# A nanobody on the helix and strand of a ribonuclease H

A phenylalanine offers its flat, oily ring from a helix near the end of a ribonuclease H from the DPANN archaea. That protein, possibly one domain of a longer chain, was the target here. The site runs from the ring along the helix to a methionine-rich tail, and takes in an arginine and a serine on a neighbouring strand.

Target sequence: MMKKNVLEIATDGACSGNPGQMGLGVVISENGRVVRRISKPAGFGTNNRAEYLAIILALKEALKLGADSVKITSDSQLVIMQITGKYRIKSDELRKLKEEADSLAKKFREVKFRWVGREENFMADALAKAASMML

Starting nanobody: QVQLVESGGGLVQAGGSLRLSCAASGSNLSNYIWGWYRQAPGKQRELVAAIVSPDQTKYADSVKGRFTLSRDNAKNTVYLQMNSLKPEDTAVYYCNVVGKKEYWGQGTQVTVSS

The predicted pose of the binder on its target:
């Protein structure tokens, strides 16, 4: 079979306050090896907005890297359950963010979303915190 | 088993300089995120500086231009050069290293007198 470019991406959104300064953390791995780390400020907003923006950033970066398929992990149960259709979204803001994530996800052969505990997401958390507290 | 050893703290007059060191033992942690936090009495711990990628170092606004974070991978050590110190910089400074696991040092006291 032809080689498939599959990326594993850990994401986290952080906020200095809620609402407050948002930071996004993204860790991209291929074959168990970290190939890219992103720590990006994202303006003023909420924890949940930051979590969605981190996933959107991950999808955009995966497209730049030419990924065929992606596996995205987050320690936000709310966002993962909303994005997979298991929770309703009552916020117009979060619904628009999910729609943007869905539009990006359609560009891949497959996108999987997984919820993990914080102890499995330390690096993405540190990147997001650094971006929310620093420039 | 990884251990972090901070050193270089002490008492200094305002306007002075200190250089903090954090050496890791046990493993090569070059792919980890290295940073410094500080905590003053009665305040929450705050991030001071972090090397978030091989070519990206971030600083808190309160220290930008005065503090410089650098890394020596051969010695498995990071340094925080603190110049133009102010009394507001008085705190316990903690080294933090994060990857698949998170490690904290025991802290080193920095006291800046008027």
């Amino acid at each position: 079979m032809m080689k498939k470019n599959v990326l594993e991406i850990a994401t986290d959104g952080a906020c200095s306050g809620n609402p407050g300064q948002m930071g996004l953390g993204v860790v991209i791995s291929e074959n168990g090896r970290v190939v890219r780390r992103i720590s990006k400020p994202a303006g003023f907003g909420t924890n949940n907005r930051a979590e969605y923006l981190a996933i959107i950033l991950a999808l955009k970066e995966a497209l730049k890297l030419g990924a065929d398929s992606v596996k995205i992990t987050s320690d936000s149960q709310l966002v993962i359950m909303q994005i997979t259709g298991k929770y309703r979204i009552k916020s117009d803001e979060l619904r628009k963010l999910k729609e943007e994530a869905d539009s990006l996800a359609k560009k891949f052969r497959e996108v999987k979303f997984r919820w993990v505990g914080r102890e499995e997401n330390f690096m993405a958390d540190a990147l997001a915190k650094a971006a929310s507290m620093m420039l | 088993q990884v251990q972090l050893v901070e050193s270089g703290g002490g008492l200094v007059q305002a306007g002075g300089s200190l250089r903090l060191s954090c050496a890791a033992s046990g493993s090569n942690l070059s792919n980890y995120i290295w940073g410094w936090y500080r905590q003053a009495p009665g305040k929450q711990r705050e991030l001071v500086a972090a090397i978030v990628s091989p070519d990206q170092t971030k600083y808190a606004d309160s220290v930008k231009g005065r503090f410089t974070l650098s890394r020596d991978n051969a010695k498995n050590t990071v340094y925080l050069q603190m110049n133009s110190l102010k009394p507001e910089d008085t705190a316990v400074y903690y080294c933090n290293v994060v990857g698949k696991k998170e490690y904290w040092g025991q802290g080193t006291q920095v006291t800046v007198s008027s």

The interfaces were generated by a model and the effects on binding predicted from them, so neither was measured. Residues are numbered sequentially along each chain, without an antibody numbering scheme.

At the start, the nanobody's CDR1 loop hydrogen-bonded to target Arg37 through Asn31 and rested Ile33 on target Met123 and Leu127. In CDR2, Val52 lay against target Ser39 and Leu127, while Lys58 hydrogen-bonded to the Ser39 backbone and covered target Ala130 and Met134. Framework Leu47 shared that last pair. From CDR3, Val98 and Glu102 met the ring, target Phe122. Each step changed the best design so far and was compared with it.

## The helix face

Step 1 changed Gly99 to Ser in CDR3, and predicted affinity stayed about level. Like the glycine, the serine only grazed target Phe122 and Met123. Binder Ile33 picked up a contact with target Ala126, but the starting design was kept.

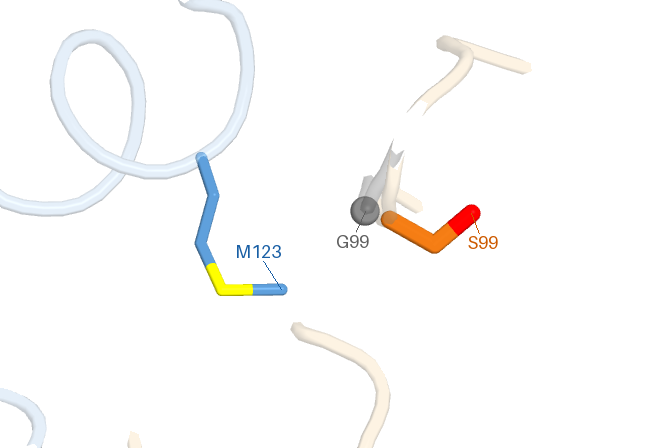
Gly99 to Ser beside target Met123, with the old side chain in gray, the new one in orange and the target in blue. The close-ups each come from a single predicted structure, whose polar contacts are dashed; the description keeps to bonds found in a majority of the models.

Step 2 paired Lys58 to Phe in CDR2 with Val98 to Ala in CDR3. The modelled interaction got far weaker, and the nanobody could not be placed with confidence. A phenyl ring cannot make the lysine's hydrogen bond, and alanine offers less surface than valine to target Phe122 and Ala126. Either could have been responsible.

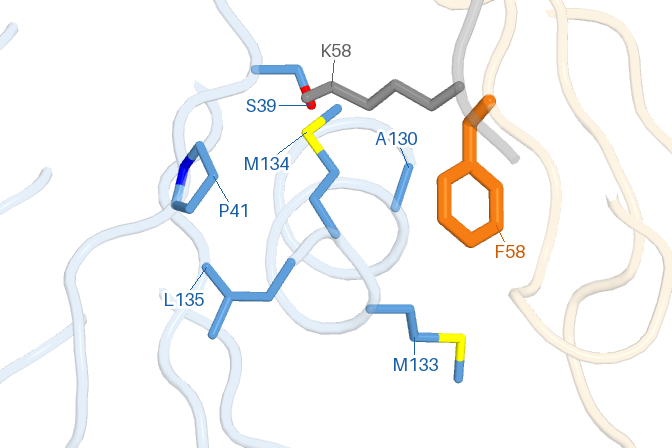
Lys58 to Phe among target Ser39, Ala130, Met133 and Met134.

In step 3, Ile33 to Ser in CDR1 came with Lys58 to Val, and the design was much less likely to bind, by the model. Again there was no reliable structure to inspect. Putting a small polar group where isoleucine had covered target Met123 and Leu127 was plausibly costly, though the valine may have contributed.

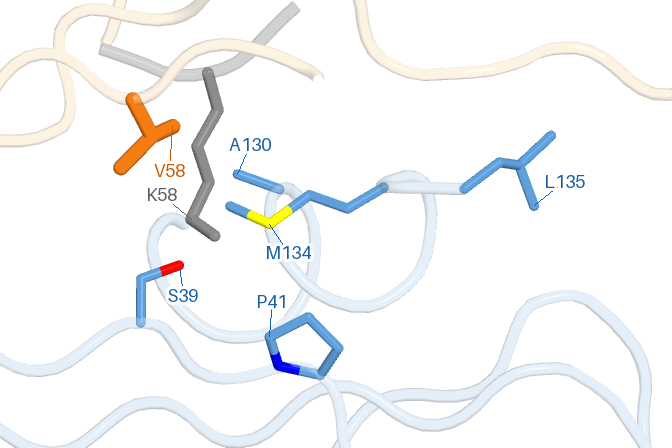
Lys58 to Val near target Ser39, Ala130 and Met134.

## Between the strand and the tail

Step 4 combined Lys58 to Ala with Glu102 to Gln, giving what was expected to be a stronger binder. The alanine still sat against target Ala130 and Met134, and binder Gln56 took over the hydrogen bond to the target's Ser39 backbone. Gln102 stayed on target Phe122, now without a charge beside the ring.

Nearby, binder Ile33 traded target Met123 for Ala126, and binder Leu47 traded Met134 for Lys129. A shorter side chain at 58 may have let the surfaces settle together, but the credit belongs to the pair. This became the best design so far.

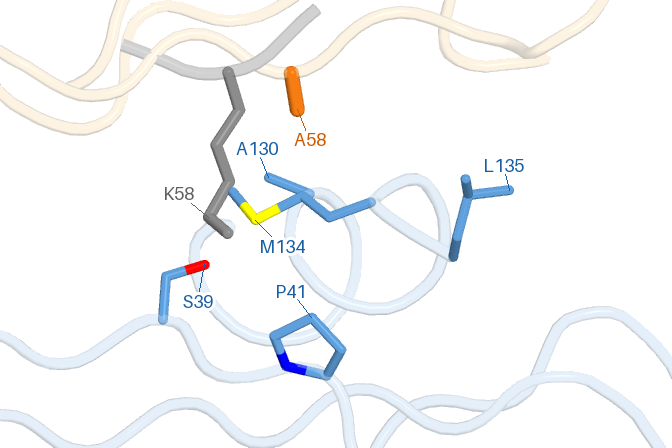
Lys58 to Ala near target Ser39, Ala130 and Met134.

Step 5 tried Ala58 to Asn with Gly99 to Thr, and predicted affinity fell. The asparagine added hydrogen bonds to target Ser39 and the Ala130 backbone, while the threonine only brushed target Met123. Binder Val52 gained packing on Ser39 but lost a backbone hydrogen bond to target Arg37, and binder Asp61 reached target Leu135. Burying an amide means stripping away its water, which the new bonds may not have repaid.

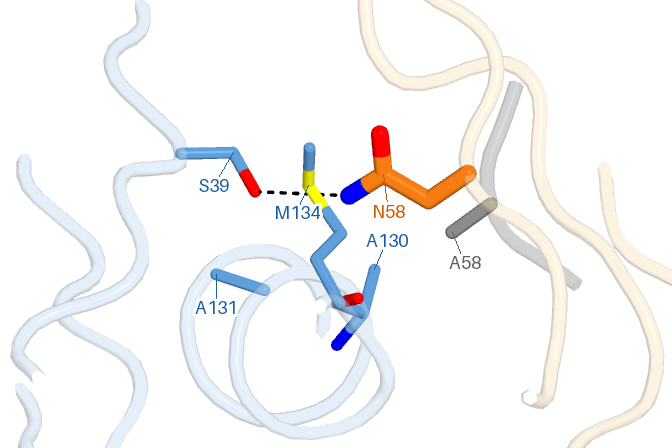
Ala58 to Asn among target Ser39, Ala130, Ala131 and Met134.

With Ala58 to Leu and Tyr59 to Phe, step 6 was expected to be a far weaker binder. Leucine touched the same target residues as alanine, Ala130 and Met134, and Phe59 skimmed target Met134 instead of Met133. Binder Ile33 and Leu47, however, came away from target Ala126 and Lys129. The bulkier leucine may have propped the interface open, although it was not tested alone.

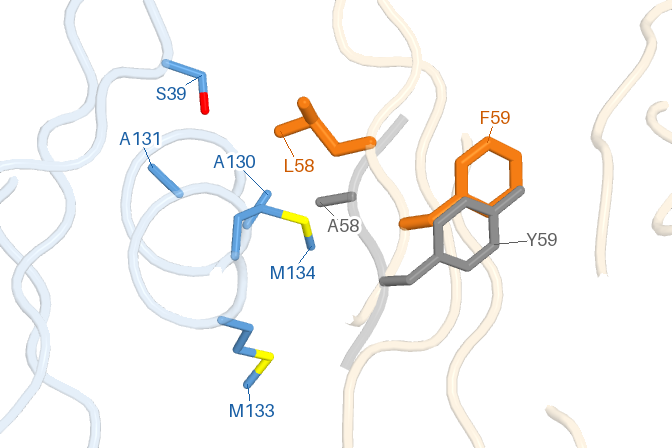
Ala58 to Leu and Tyr59 to Phe near target Ser39, Ala130, Met133 and Met134.

Step 7 changed Tyr59 to Thr by itself and left the modelled interaction much as it was. Both side chains made only glancing contact with target Met133, so the ring apparently had little to contribute. The step 4 design stayed in place.

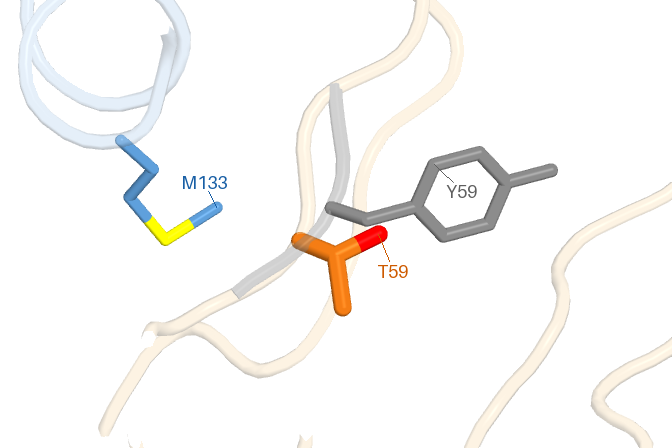
Tyr59 to Thr beside target Met133.

## CDR3 beside the phenylalanine

Step 8, Lys101 to Phe, was about as likely to bind as before, by the model. Two aromatic rings can pack well together, but the new one remained at the fringe of target Phe122, just as the lysine had. It was not kept.

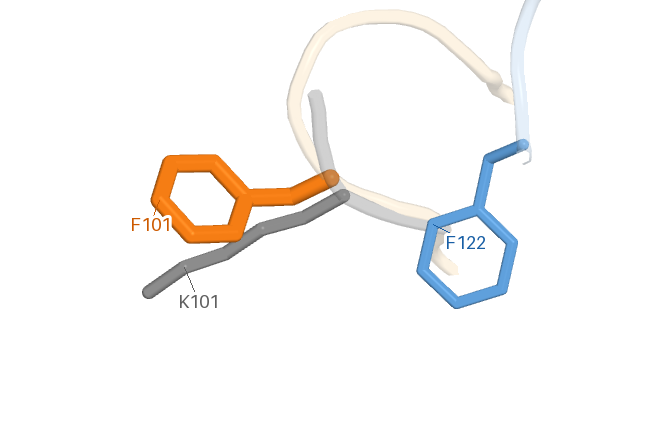
Lys101 to Phe beside target Phe122.

Gly99 to Met, in step 9, also made no clear difference to predicted affinity. The longer side chain did reach target Met123 and lie against it. Why that extra packing brought no gain was not evident from the contacts, and the glycine stayed.

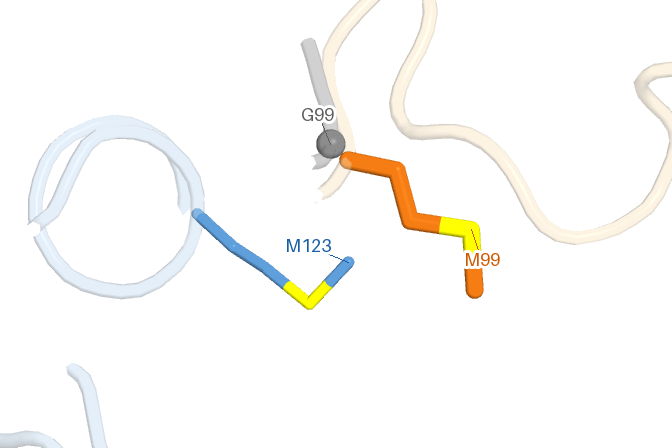
Gly99 to Met beside target Met123.

## The arginine and the rim

Step 10 changed Tyr32 to Glu in CDR1, and the modelled interaction got stronger. The tyrosine had hardly reached target Arg37, whereas the glutamate formed a salt bridge with it. A negative carboxylate suits arginine's positive guanidinium group in both charge and hydrogen-bond geometry, which probably explains the gain. This became the best design so far.

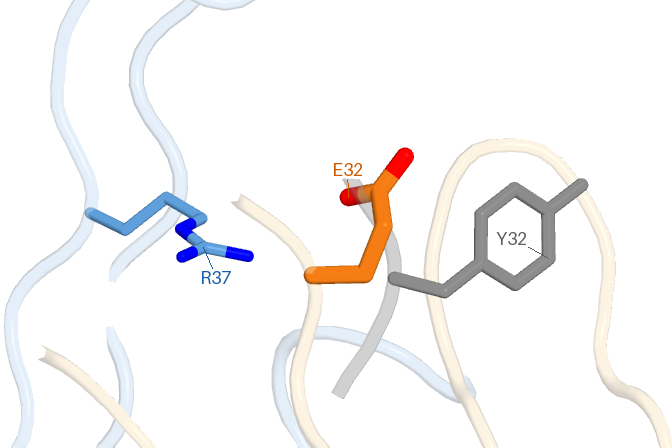
Tyr32 to Glu beside target Arg37.

Step 11 revisited Tyr59 to Thr on this new background, and predicted affinity held steady. The threonine again stayed at the margin of target Met133 and was not adopted.

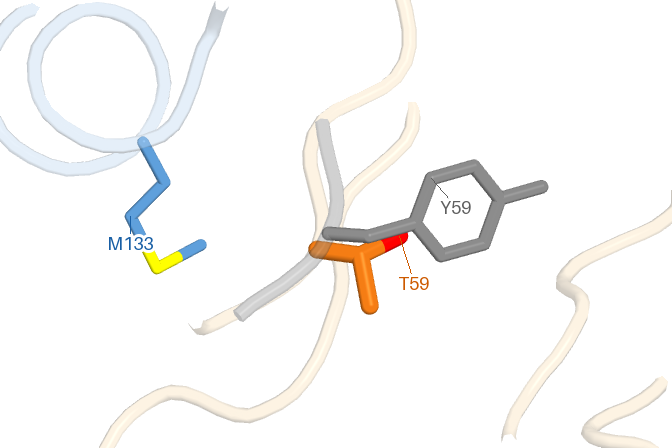
Tyr59 to Thr next to target Met133.

Step 12 took Tyr59 to Gly, and the result was expected to bind about equally well. The glycine made a backbone-to-backbone hydrogen bond with target Met133, while binder Val52 shifted from target Leu127 to Met134. These differences may have cancelled out, and the tyrosine was retained.

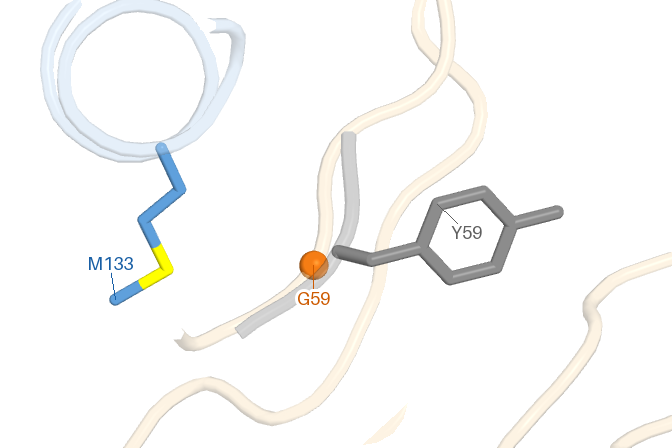
Tyr59 to Gly beside target Met133.

In step 13, Gly99 to Ser returned, and the design was more likely to bind, by the model. The contacts did not explain it, since serine still only grazed target Phe122 and Met123. Serine allows fewer backbone shapes than glycine and might have steadied CDR3, but the same change had been neutral in step 1, so any such effect depended on the rest of the design. The serine was carried forward.

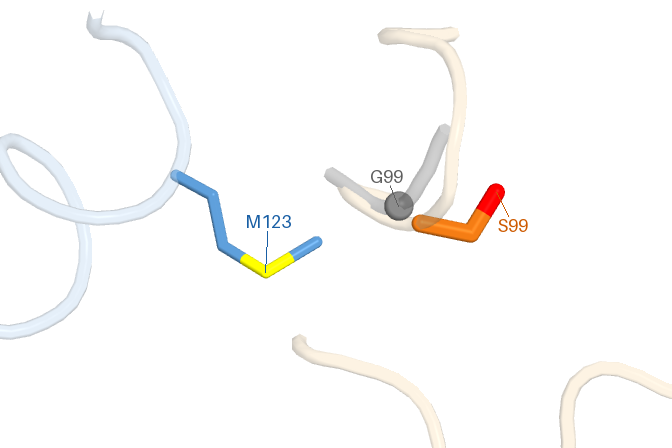
Gly99 to Ser next to target Met123.

Step 14 put Asn31 to Asp together with Glu32 to Tyr, and predicted affinity dropped. Asp31 kept the backbone hydrogen bond to target Arg37, but the salt bridge from position 32 vanished. Binder Ile33 also left Arg37, while both it and binder Val98 gained contact with target Ala126. Together with step 10, this suggested that placement of the acid mattered: a charge one residue away did not stand in for it.

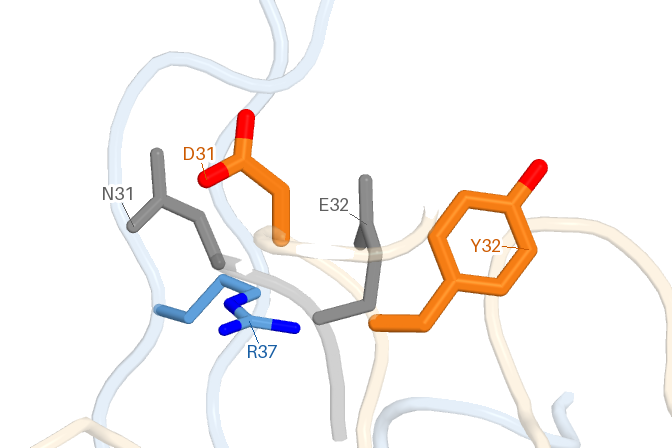
Asn31 to Asp and Glu32 to Tyr around target Arg37.

## The CDR loops across strand and helix

Step 15 changed Val52 to Glu in CDR2. The modelled interaction got much weaker, with no trustworthy placement of the nanobody. The valine had nestled against target Ser39 and Leu127. A larger, charged side chain probably fitted poorly there, against a leucine that could not balance its charge.

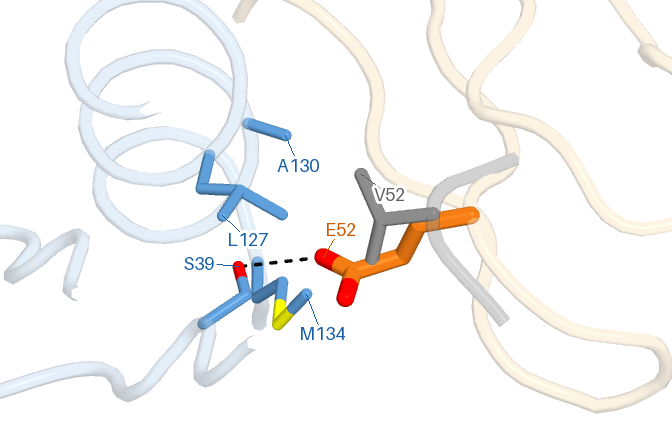
Val52 to Glu among target Ser39, Leu127, Ala130 and Met134.

Step 16 tested Tyr59 to Phe alone, with no real shift in predicted affinity, and it was not kept. With or without its hydroxyl, the ring only brushed target Met133. Although the background differed, this pointed to Leu58 as the likelier cause of the loss in step 6.

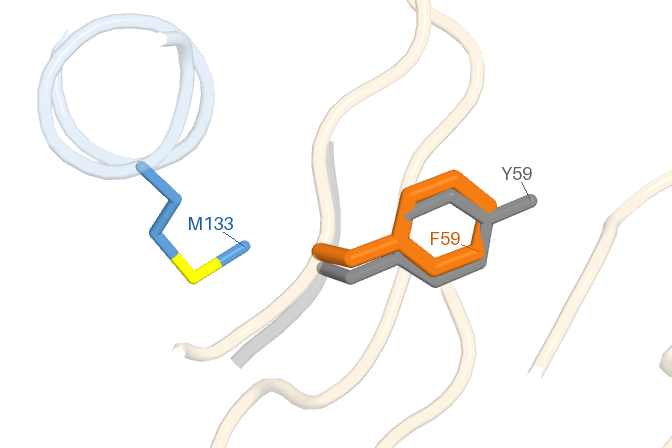
Tyr59 to Phe beside target Met133.

Step 17 joined Gln56 to Asn in CDR2 with Ser99 to Met in CDR3, and was expected to be a much weaker binder. Asparagine, one carbon shorter, still touched target Met134 but no longer hydrogen-bonded to the target's Ser39 backbone. Binder Val52 lost Ser39 too, and Met99 only skimmed target Phe122 and Met123. A loosened hold on the strand was the apparent cause, though giving up Ser99 may also have cost something.

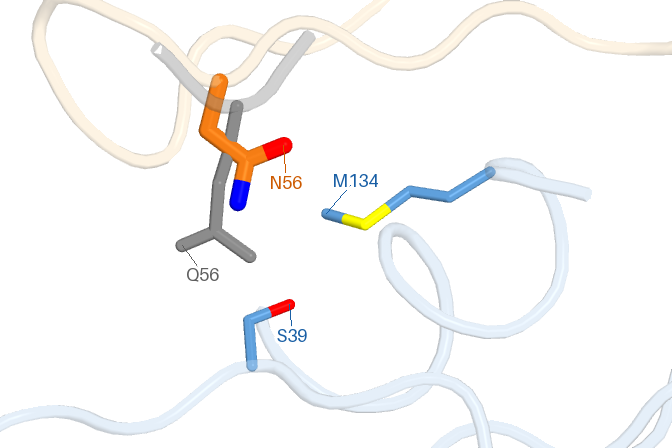
Gln56 to Asn near target Ser39 and Met134.

After Ile33 to Leu and Val98 to Ile in step 18, predicted affinity fell. Leu33 kept target Leu127 but lost Arg37, and Ile98 met target Phe122 and Met123 as the valine had. Binder Ala58 also slipped off target Met134. Both changes preserved hydrophobic character, so shape probably mattered at one or both positions.

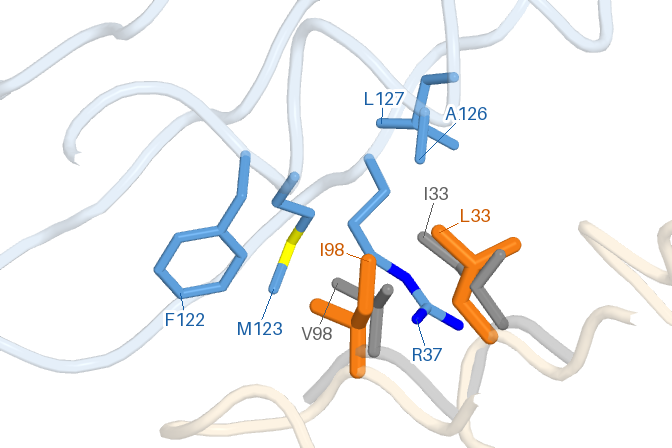
Ile33 to Leu and Val98 to Ile among target Arg37, Phe122, Met123, Ala126 and Leu127.

## What this target wants

The best design overall came from step 13 and carried Tyr32 to Glu, Lys58 to Ala, Gly99 to Ser and Glu102 to Gln. It was expected to be a far stronger binder than the starting nanobody, and its interface was modelled with confidence.

Final nanobody: QVQLVESGGGLVQAGGSLRLSCAASGSNLSNEIWGWYRQAPGKQRELVAAIVSPDQTAYADSVKGRFTLSRDNAKNTVYLQMNSLKPEDTAVYYCNVVSKKQYWGQGTQVTVSS

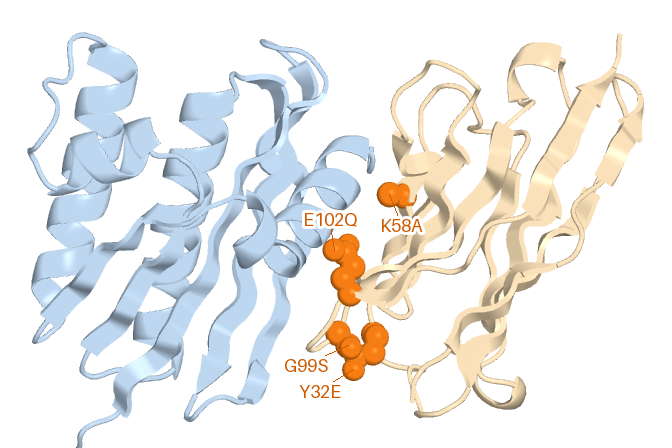
The final complex, with the target in pale blue, the binder in pale orange and the side chains that differ from the start as orange spheres.

Along the target's strand, the predictions favored polar partners in the right places: an acid at binder position 32 for Arg37, a backbone hydrogen bond from position 31 to the same arginine, and a glutamine at 56 long enough to reach the Ser39 backbone.

On the helix, they favored compact, branched hydrophobic side chains: binder Ile33 and Val52 on target Leu127, and binder Val98 on target Phe122 and Met123. Alanine suited position 58, against target Ala130, Met133 and Met134, and Gln102 sat beside Phe122, though those two were only introduced together. From the framework, Leu47 covered target Lys129 and Met133, and Lys64 hydrogen-bonded to the Met133 backbone.

At the binder's rim, position 59 tolerated varied side chains, a ring at 101 added nothing, and serine at 99 helped only in the later background. The predictions argued most directly against an acid at 52. With less certainty, because the changes came in pairs, they also argued against bulk at 58, a shorter amide at 56, and reshaping the hydrophobic side chains at 33 and 98.